User: The target is an AlpA family phage regulatory protein from Pseudomonadota.

Target sequence: MQTAPQSSEQSNSPPIPIKALRIKDVLEKTGLSRTHTYRLIERGDHPKPIQLSERVFLWDEADIDEWLIAKFKEAR

Starting nanobody, numbered sequentially along the chain: QVQLQESGGGLVQAGGSLRLSCAASAAIDRLFGMGWYRQAPGKERAAAAAAYSIGITTAADSVKGRFTISRDNAKNTVYLQMNSLKPEDTAVYYCAAADDDGDEWDYWGQGTQVTVSS

Predicted structure:
């Protein structure tokens, strides 16, 4: 008989599933202003969203995270 | 609390061109998007074109290739260049704007009449 009293509380989790971000979430995560973010996207210097519908644009959080990591590495 | 003022409407012959303008009372590069809607007599208001600050523009299938939306951030103005006009384009054209990426446009202009004669 095996009983695992803490098996459900491990901090190591399976691969993170996709998390979709709206523009407000992107701004909060990057710390950039809305206007600056729009300009970076226009120049091709920021991850582009997908268009889910006529007025709904989503970012993959992983793409934002990878972008930020690269920016911090470049500054070293 | 953005005010929108349309101009540039009028009477034009089929095949002709018009450019509509929509002046906003706030910096348009801070808005999520701006767009043009039109309402023909007896019809529901329908999207014609939109420009989003993320750099994407859209146009209804019925106007693709003929209508072009553009922005002038220095003048806080959005334009709708309408070429190769057809009588079916006759409508009141409304400018709209949104603060955020919600499901609704937050601000609307009073509309400008475009009449295309055959």
């Amino acid at each position: 008989m095996q009983t695992a009293p803490q098996s459900s509380e491990q901090s190591n989790s399976p691969p993170i599933p996709i998390k979709a971000l709206r523009i407000k979430d992107v701004l909060e995560k990057t710390g950039l202003s809305r206007t600056h973010t729009y300009r970076l996207i226009e120049r091709g210097d920021h991850p582009k969203p997908i268009q889910l519908s006529e007025r709904v644009f989503l970012w993959d959080e992983a793409d934002i995270d990878e972008w930020l990591i690269a920016k911090f590495k470049e500054a070293r | 609390q953005v005010q929108l003022q349309e101009s540039g409407g009028g009477l034009v012959q089929a095949g002709g061109s018009l450019r509509l303008s929509c002046a906003a009372s706030a910096a348009i590069d801070r808005l999520f998007g701006m767009g043009w809607y039109r309402q023909a007599p007896g019809k529901e208001r329908a999207a014609a074109a939109a420009a989003y600050s993320i750099g994407i523009t859209t146009a209804a299938d019925s106007v693709k290739g003929r209508f072009t939306i553009s922005r002038d951030n220095a003048k806080n103005t959005v334009y709708l260049q309408m070429n190769s006009l057809k009588p079916e384009d006759t409508a009141v054209y409304y400018c709209a704007a949104a603060d955020d990426d919600g499901d609704e446009w937050d601000y609307w202009g009073q509309g400008t009449q475009v009449t295309v004669s055959s």

Expert: Every structure here, and every gain, loss or tie, is computed rather than measured.

User: I54V with W105D in the binder: good idea or bad idea for binding?

Expert: Good idea; predicted affinity rises, and this variant becomes the incumbent, the design that new swaps build on. Val54 keeps the isoleucine's contacts with target Tyr38, Phe57 and Trp59 and adds Pro49. Asp105 gives up the tryptophan's contact with target Arg55, which loses two backbone hydrogen bonds but gains a salt bridge to binder Asp106. Neither swap can be credited alone.

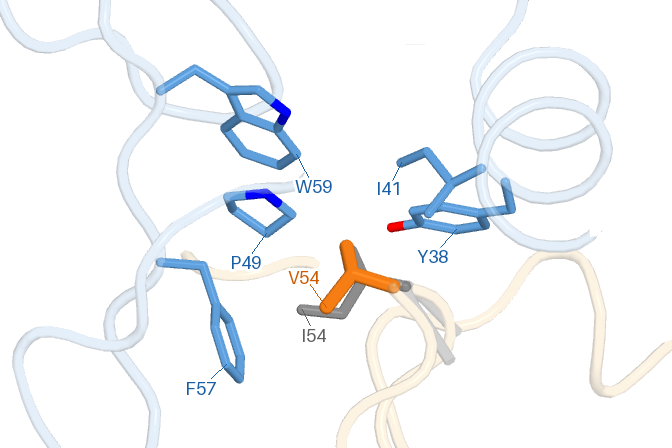
I54V, with the old side chain gray, the new one orange, and target Tyr38, Ile41, Pro49, Phe57 and Trp59 blue. The close-ups each come from a single predicted structure, whose polar contacts are dashed; the discussion ignores those that don't recur across predictions.

User: If S53V were adopted, would it be worth keeping?

Expert: No, predicted binding declines sharply. Binder Ser53 rests against target Tyr38, and with valine the nanobody has no reliable placement. That one contact doesn't explain so large a loss.

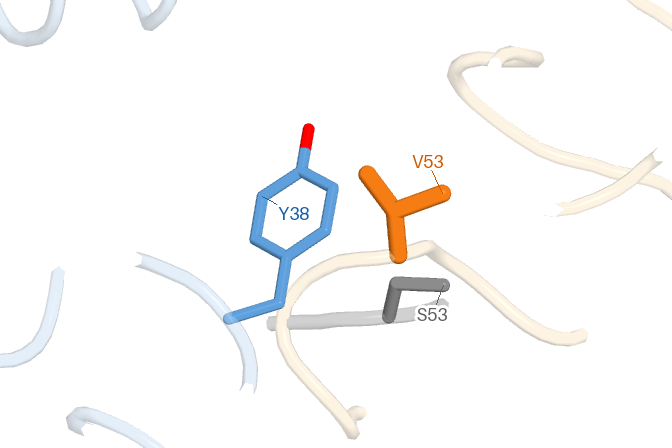
S53V beside target Tyr38.

User: Does the T58R variant retain less affinity than the incumbent?

Expert: Yes, it is predicted to retain less. Binder Thr58 only grazes target Gln51, while arginine lies against it. Binder Asp100 regains a backbone hydrogen bond to target Arg55, but binder Tyr52 loses its contact there, which may outweigh the gains.

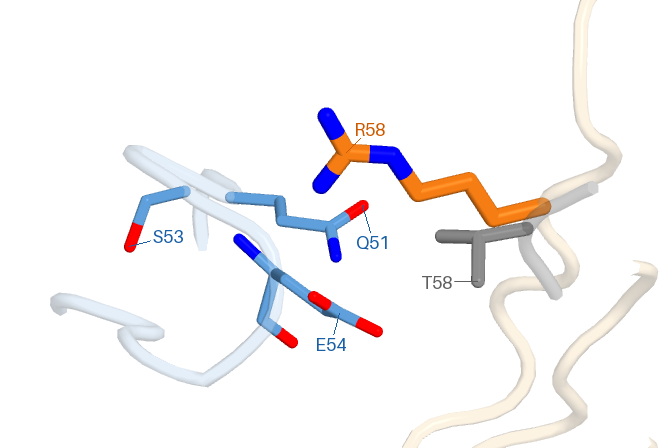
T58R near target Gln51, Ser53 and Glu54.

User: Is V54P a good idea or a bad one?

Expert: A bad one; modelled binding drops steeply, and no convincing pose emerges. Binder Val54 sits among target Tyr38, Pro49, Phe57 and Trp59. Proline restricts the backbone and may bend the CDR2 loop away from this hydrophobic patch.

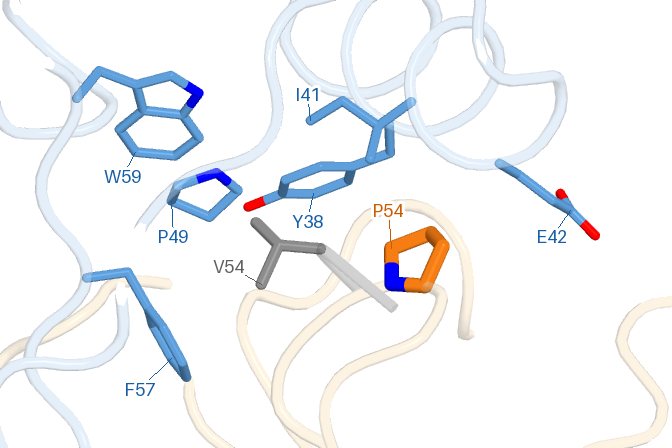
V54P laid onto the earlier design's pose, with target Tyr38, Pro49, Phe57 and Trp59.

User: Would D29F be worth keeping?

Expert: No, computed binding falls a long way. Asp29, in the binder's CDR1, forms a salt bridge with target Arg39. Phenylalanine replaces that charge with a bulky ring, which may be why the variant cannot be placed with confidence.

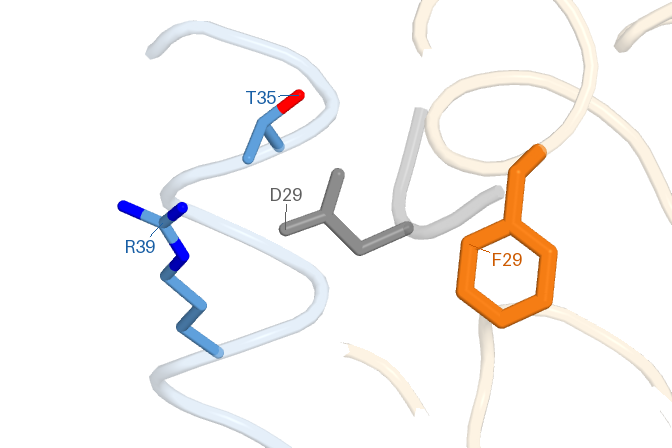
D29F laid onto the earlier design's pose, near target Thr35 and Arg39.

User: Does combining S53V, D100N and D101Y leave less affinity than the incumbent has?

Expert: Yes, far less is predicted, with no dependable pose. In the binder's CDR3, Asp101 holds target Arg22 through a salt bridge and a backbone hydrogen bond, while Asp100 brushes target Arg34 and Arg55. Removing two acids beside these arginines plausibly hurts, but S53V is already damaging alone.

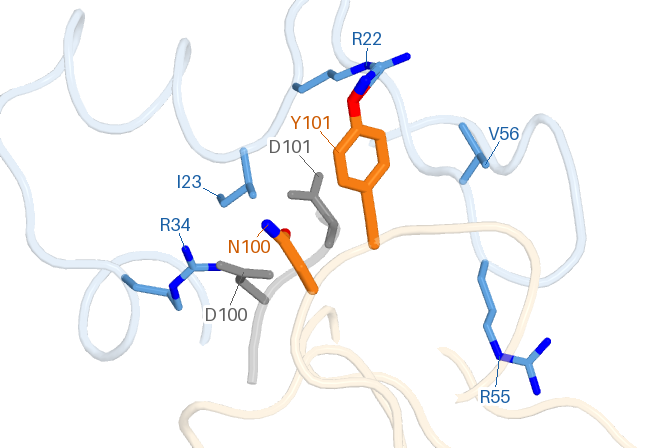
D101Y and D100N with target Arg22, Ile23, Arg34 and Arg55.

User: Y52H: good or bad for binding?

Expert: Bad; predicted binding drops heavily. Binder Tyr52 hydrogen-bonds to the backbone of target Glu54 and lies against Arg55 and Phe57. Histidine is shorter and probably cannot span the same contacts, though its pose is too uncertain to tell.

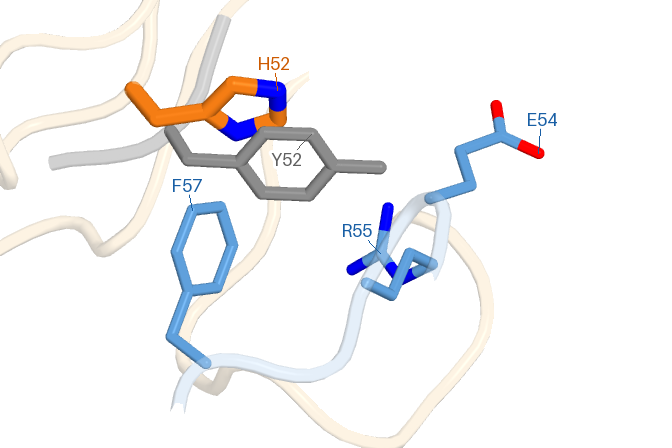
Y52H with target Glu54, Arg55 and Phe57.

User: If A98F were adopted, would it earn its place?

Expert: Not especially; predicted binding barely changes, so the incumbent keeps Ala98. This CDR3 alanine hardly reaches target Arg55, whereas phenylalanine settles against it. More contact does not necessarily make a better design.

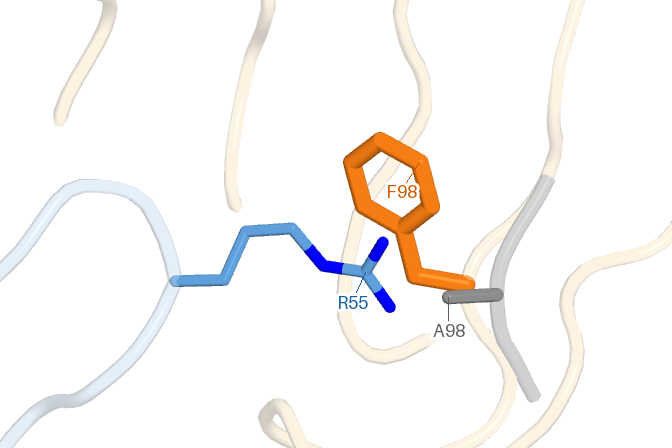
A98F beside target Arg55.

User: Does the Y52S variant hold less affinity than the incumbent?

Expert: Yes, much less by prediction, and it finds no clear docking position. Serine keeps a hydroxyl but lacks the ring that meets target Arg55 and Phe57, and probably the reach to the Glu54 backbone. A hydroxyl alone seems insufficient.

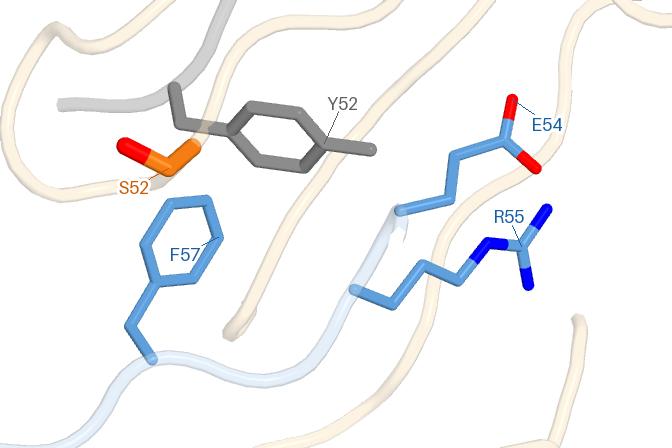
Y52S with target Glu54, Arg55 and Phe57.

User: What about S53I, good idea or bad?

Expert: Good idea; computed affinity rises, making this the incumbent. Ile53 leans on target Tyr38 as serine does. Binder Phe32 now meets Tyr38 in place of binder Val54, and binder Asn73 hydrogen-bonds to target Glu42, although the salt bridge from binder Asp106 goes. The benefit may lie in this rearrangement; the contacts don't explain why valine fares so differently.

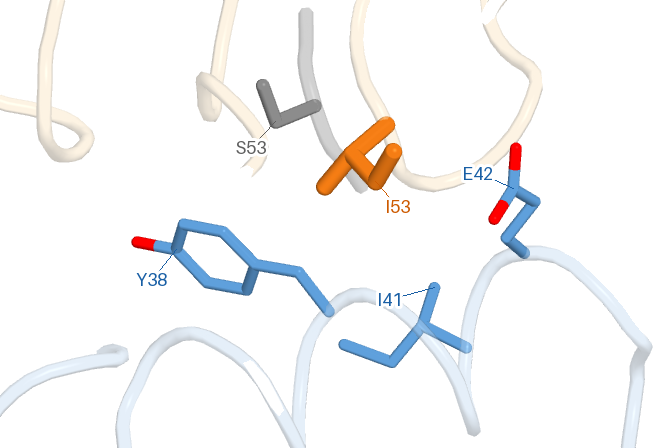
S53I with target Tyr38, Ile41 and Glu42.

User: Would D29S be worth adopting?

Expert: No, predicted binding declines. In this incumbent, Asp29 only skims target Thr35, and serine makes glancing contacts with Thr35, Tyr38 and Arg39. Binder Val54 also loses target Trp59. As with phenylalanine here, removing a negative charge near Arg39 may be the cost.

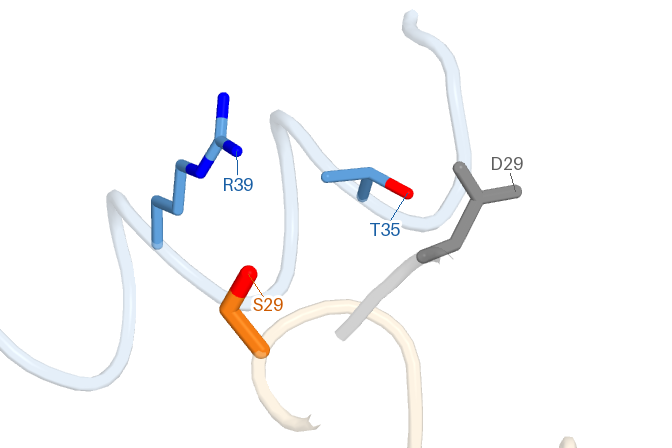
D29S, with the old binder laid onto the new pose, near target Thr35 and Arg39.

User: Does a variant with I53R, D100I and D101E retain less affinity?

Expert: Yes, far less is expected, and no trustworthy pose appears. The swaps put a charge where binder Ile53 meets target Tyr38, remove an acid near target Arg34, and lengthen the acid paired with target Arg22. Any of these could be responsible.

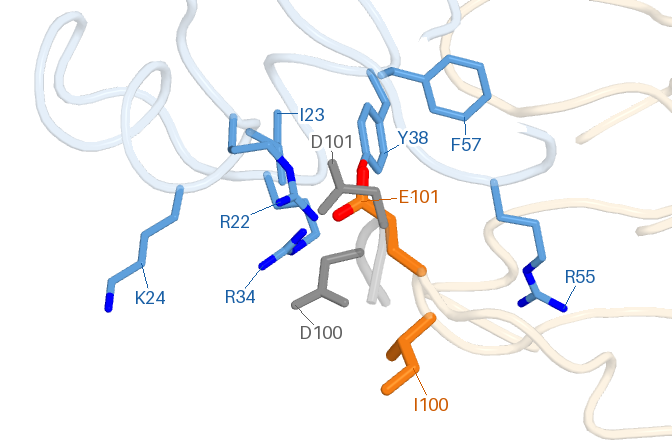
D101E and D100I with target Arg22, Ile23, Arg34, Tyr38 and Arg55.

User: Is L31F a good or a bad move?

Expert: A good one; modelled affinity rises, and Phe31 joins the incumbent. Like leucine, it only brushes target Tyr38, so this CDR1 swap probably acts indirectly. Binder Tyr52 gains a hydrogen bond and packing with target Glu54, and binder Ile53 takes over target Trp59 from Val54. Binder Arg30 also no longer sits near the like charge of target Arg39.

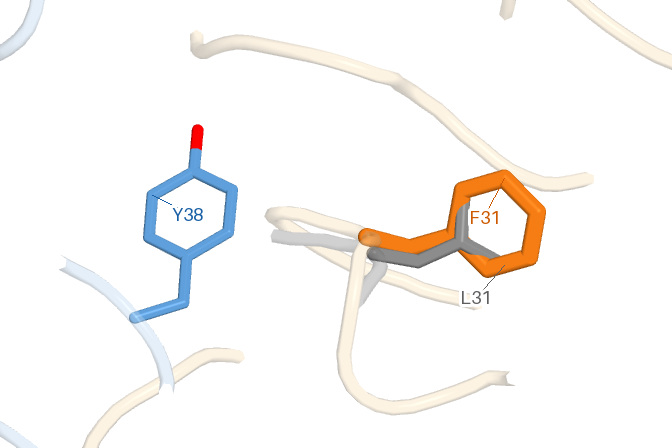
L31F beside target Tyr38.

User: If R30S, I53G and I56Y were adopted together, would they be worth keeping?

Expert: Yes, predicted binding improves, and all three pass into the incumbent. Binder Arg30 touches target Thr35 but sits close to positively charged Arg34; serine removes that likely repulsion and makes a backbone hydrogen bond to Arg34. Binder Tyr56 keeps the isoleucine's contacts with target Gln51 and Phe57, adds Lys48 and Pro49, and hydrogen-bonds to the Pro49 backbone. Binder Gly53 loses target Trp59 and scarcely meets Tyr38, but binder Val54 returns to that tyrosine. The gain comes despite binder Asp29 losing a salt bridge to target Arg39, and cannot be assigned to one swap.

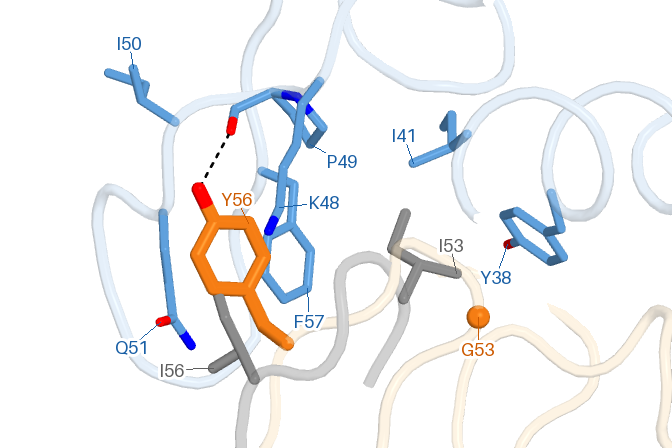
I56Y and I53G with target Tyr38, Lys48, Pro49, Gln51 and Phe57.

User: Does Y52Q with D101Y retain less affinity than the incumbent?

Expert: Yes, the predicted loss is large, and the binder's placement becomes uncertain. Glutamine removes the ring lying against target Glu54, Arg55 and Phe57, while Tyr101 cannot form the salt bridge to target Arg22. Two likely anchors go at once, so their shares are unknown.

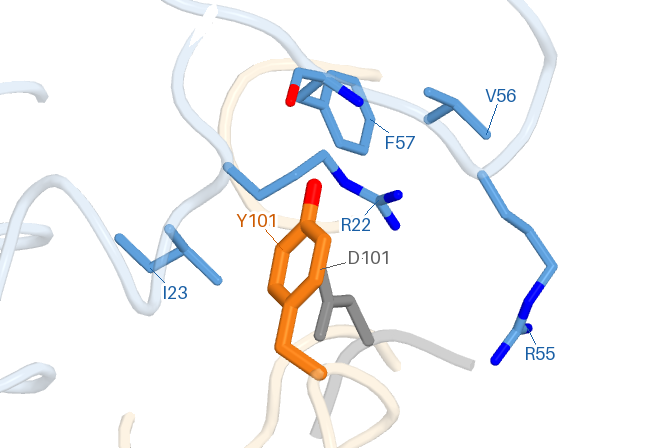
D101Y laid onto the earlier design's pose, with target Arg22, Ile23 and Arg55.

User: S30A, Y52F and V54P together: good idea or bad?

Expert: Bad idea; computed binding drops sharply. Ala30 preserves the backbone hydrogen bond to target Arg34. Phe52 keeps the ring contacts but, lacking a hydroxyl, loses the bond to the target's Glu54 backbone. Pro54 loses target Ile41 and Trp59, and binder Asp100 loses its salt bridge to Arg34. Since proline alone is damaging in an earlier variant, this doesn't isolate the hydroxyl's value.

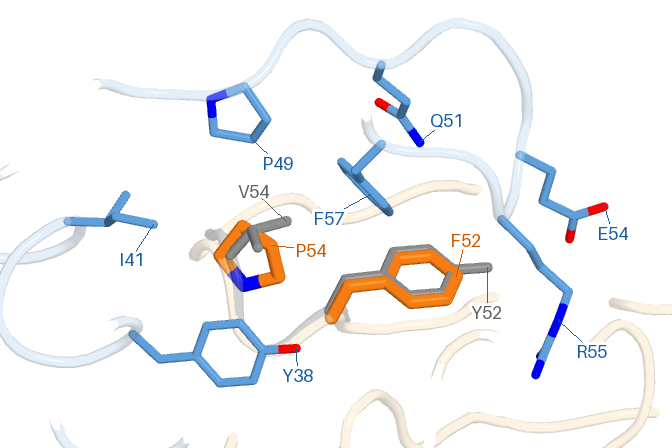
V54P and Y52F with target Tyr38, Ile41, Pro49, Glu54, Arg55 and Phe57.

User: Would D105P be a swap to keep?

Expert: No, predicted binding declines greatly. In this incumbent, Asp105 forms a salt bridge with target Arg55, whereas proline makes no lasting contact. The bridge from binder Asp100 to target Arg34 also goes, suggesting that proline disturbs CDR3 as well as removing a charge. A regained bridge from binder Asp29 to target Arg39 doesn't compensate.

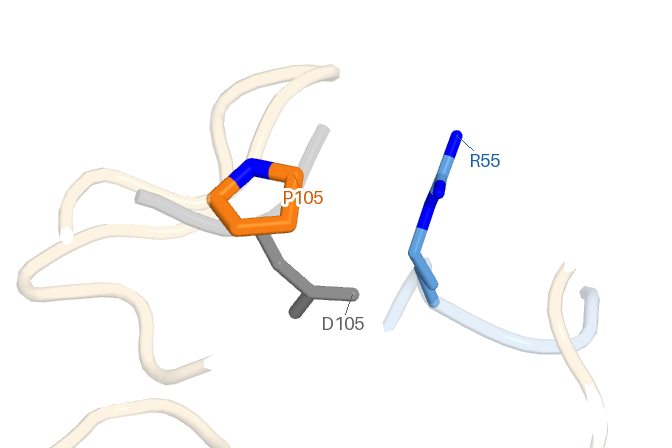
D105P beside target Arg55.

User: Does the Y52R variant keep less affinity than the incumbent?

Expert: Yes, it is modelled to keep less. Arginine still touches target Phe57, but loses the tyrosine's hydrogen bond to the Glu54 backbone and brings a positive charge near target Arg55, probably a repulsive pairing. Binder Asp100 also loses its bridge to target Arg34.

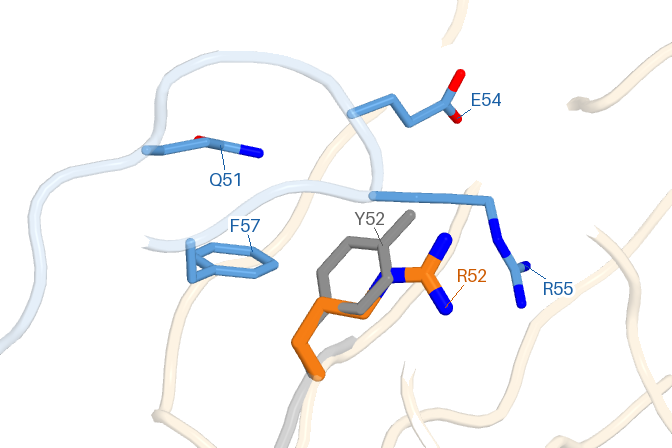
Y52R with target Gln51, Glu54, Arg55 and Phe57.

User: D29F plus T58S: good or bad for binding?

Expert: Bad; predicted binding falls steeply, leaving no credible pose. In the incumbent, Asp29 rests on target Thr35 and Thr58 on target Glu54. D29F may be enough to explain the loss, given its earlier result alone, so the effect of trimming threonine to serine stays unclear.

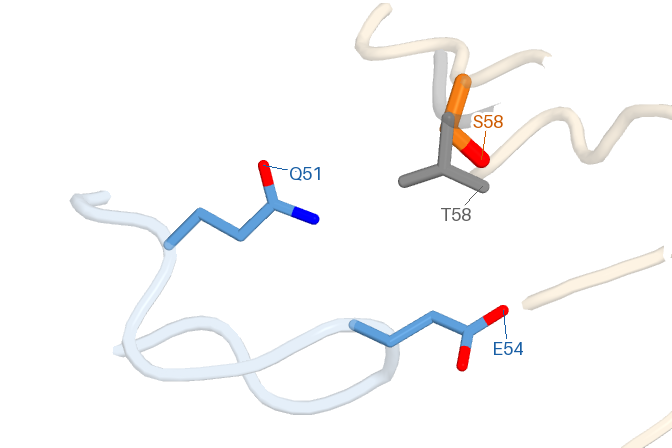
T58S near target Gln51 and Glu54.

User: Which design comes out best overall?

Expert: The incumbent carrying R30S, L31F, S53G, I54V, I56Y and W105D, which is predicted to bind far better than the starting nanobody.

Its sequence: QVQLQESGGGLVQAGGSLRLSCAASAAIDSFFGMGWYRQAPGKERAAAAAAYGVGYTTAADSVKGRFTISRDNAKNTVYLQMNSLKPEDTAVYYCAAADDDGDEDDYWGQGTQVTVSS

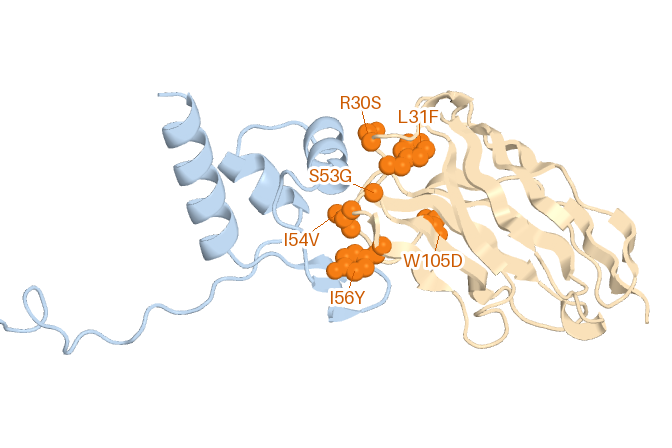
The whole final complex, with the target pale blue, the binder pale orange, and side chains that differ from the start as orange spheres.

User: What does this target want from a binder?

Expert: The predictions favor an aromatic and hydrophobic group around target Phe57, made of binder Phe32, Tyr52, Val54 and Tyr56. Both tyrosines combine ring packing with a hydrogen bond to the target's backbone, and every variant replacing Tyr52 fares worse. Compact, nonpolar Val54 also covers target Tyr38, Ile41, Pro49 and Trp59, though it and Tyr56 each arrive alongside other swaps.

They also favor acids in CDR3 facing the target's arginines: binder Asp100 with Arg34, Asp101 with Arg22, and Asp105 with Arg55. In CDR1, they prefer aspartate at 29, phenylalanine at 31, and possibly a small neutral residue at 30. Binder position 53 follows no simple size rule, since isoleucine helps, valine hurts and the best design carries glycine.

The changes they argue against are proline at binder positions 54 or 105, positive charge beside the target's arginines, and removing Tyr52 or the acids that face those arginines.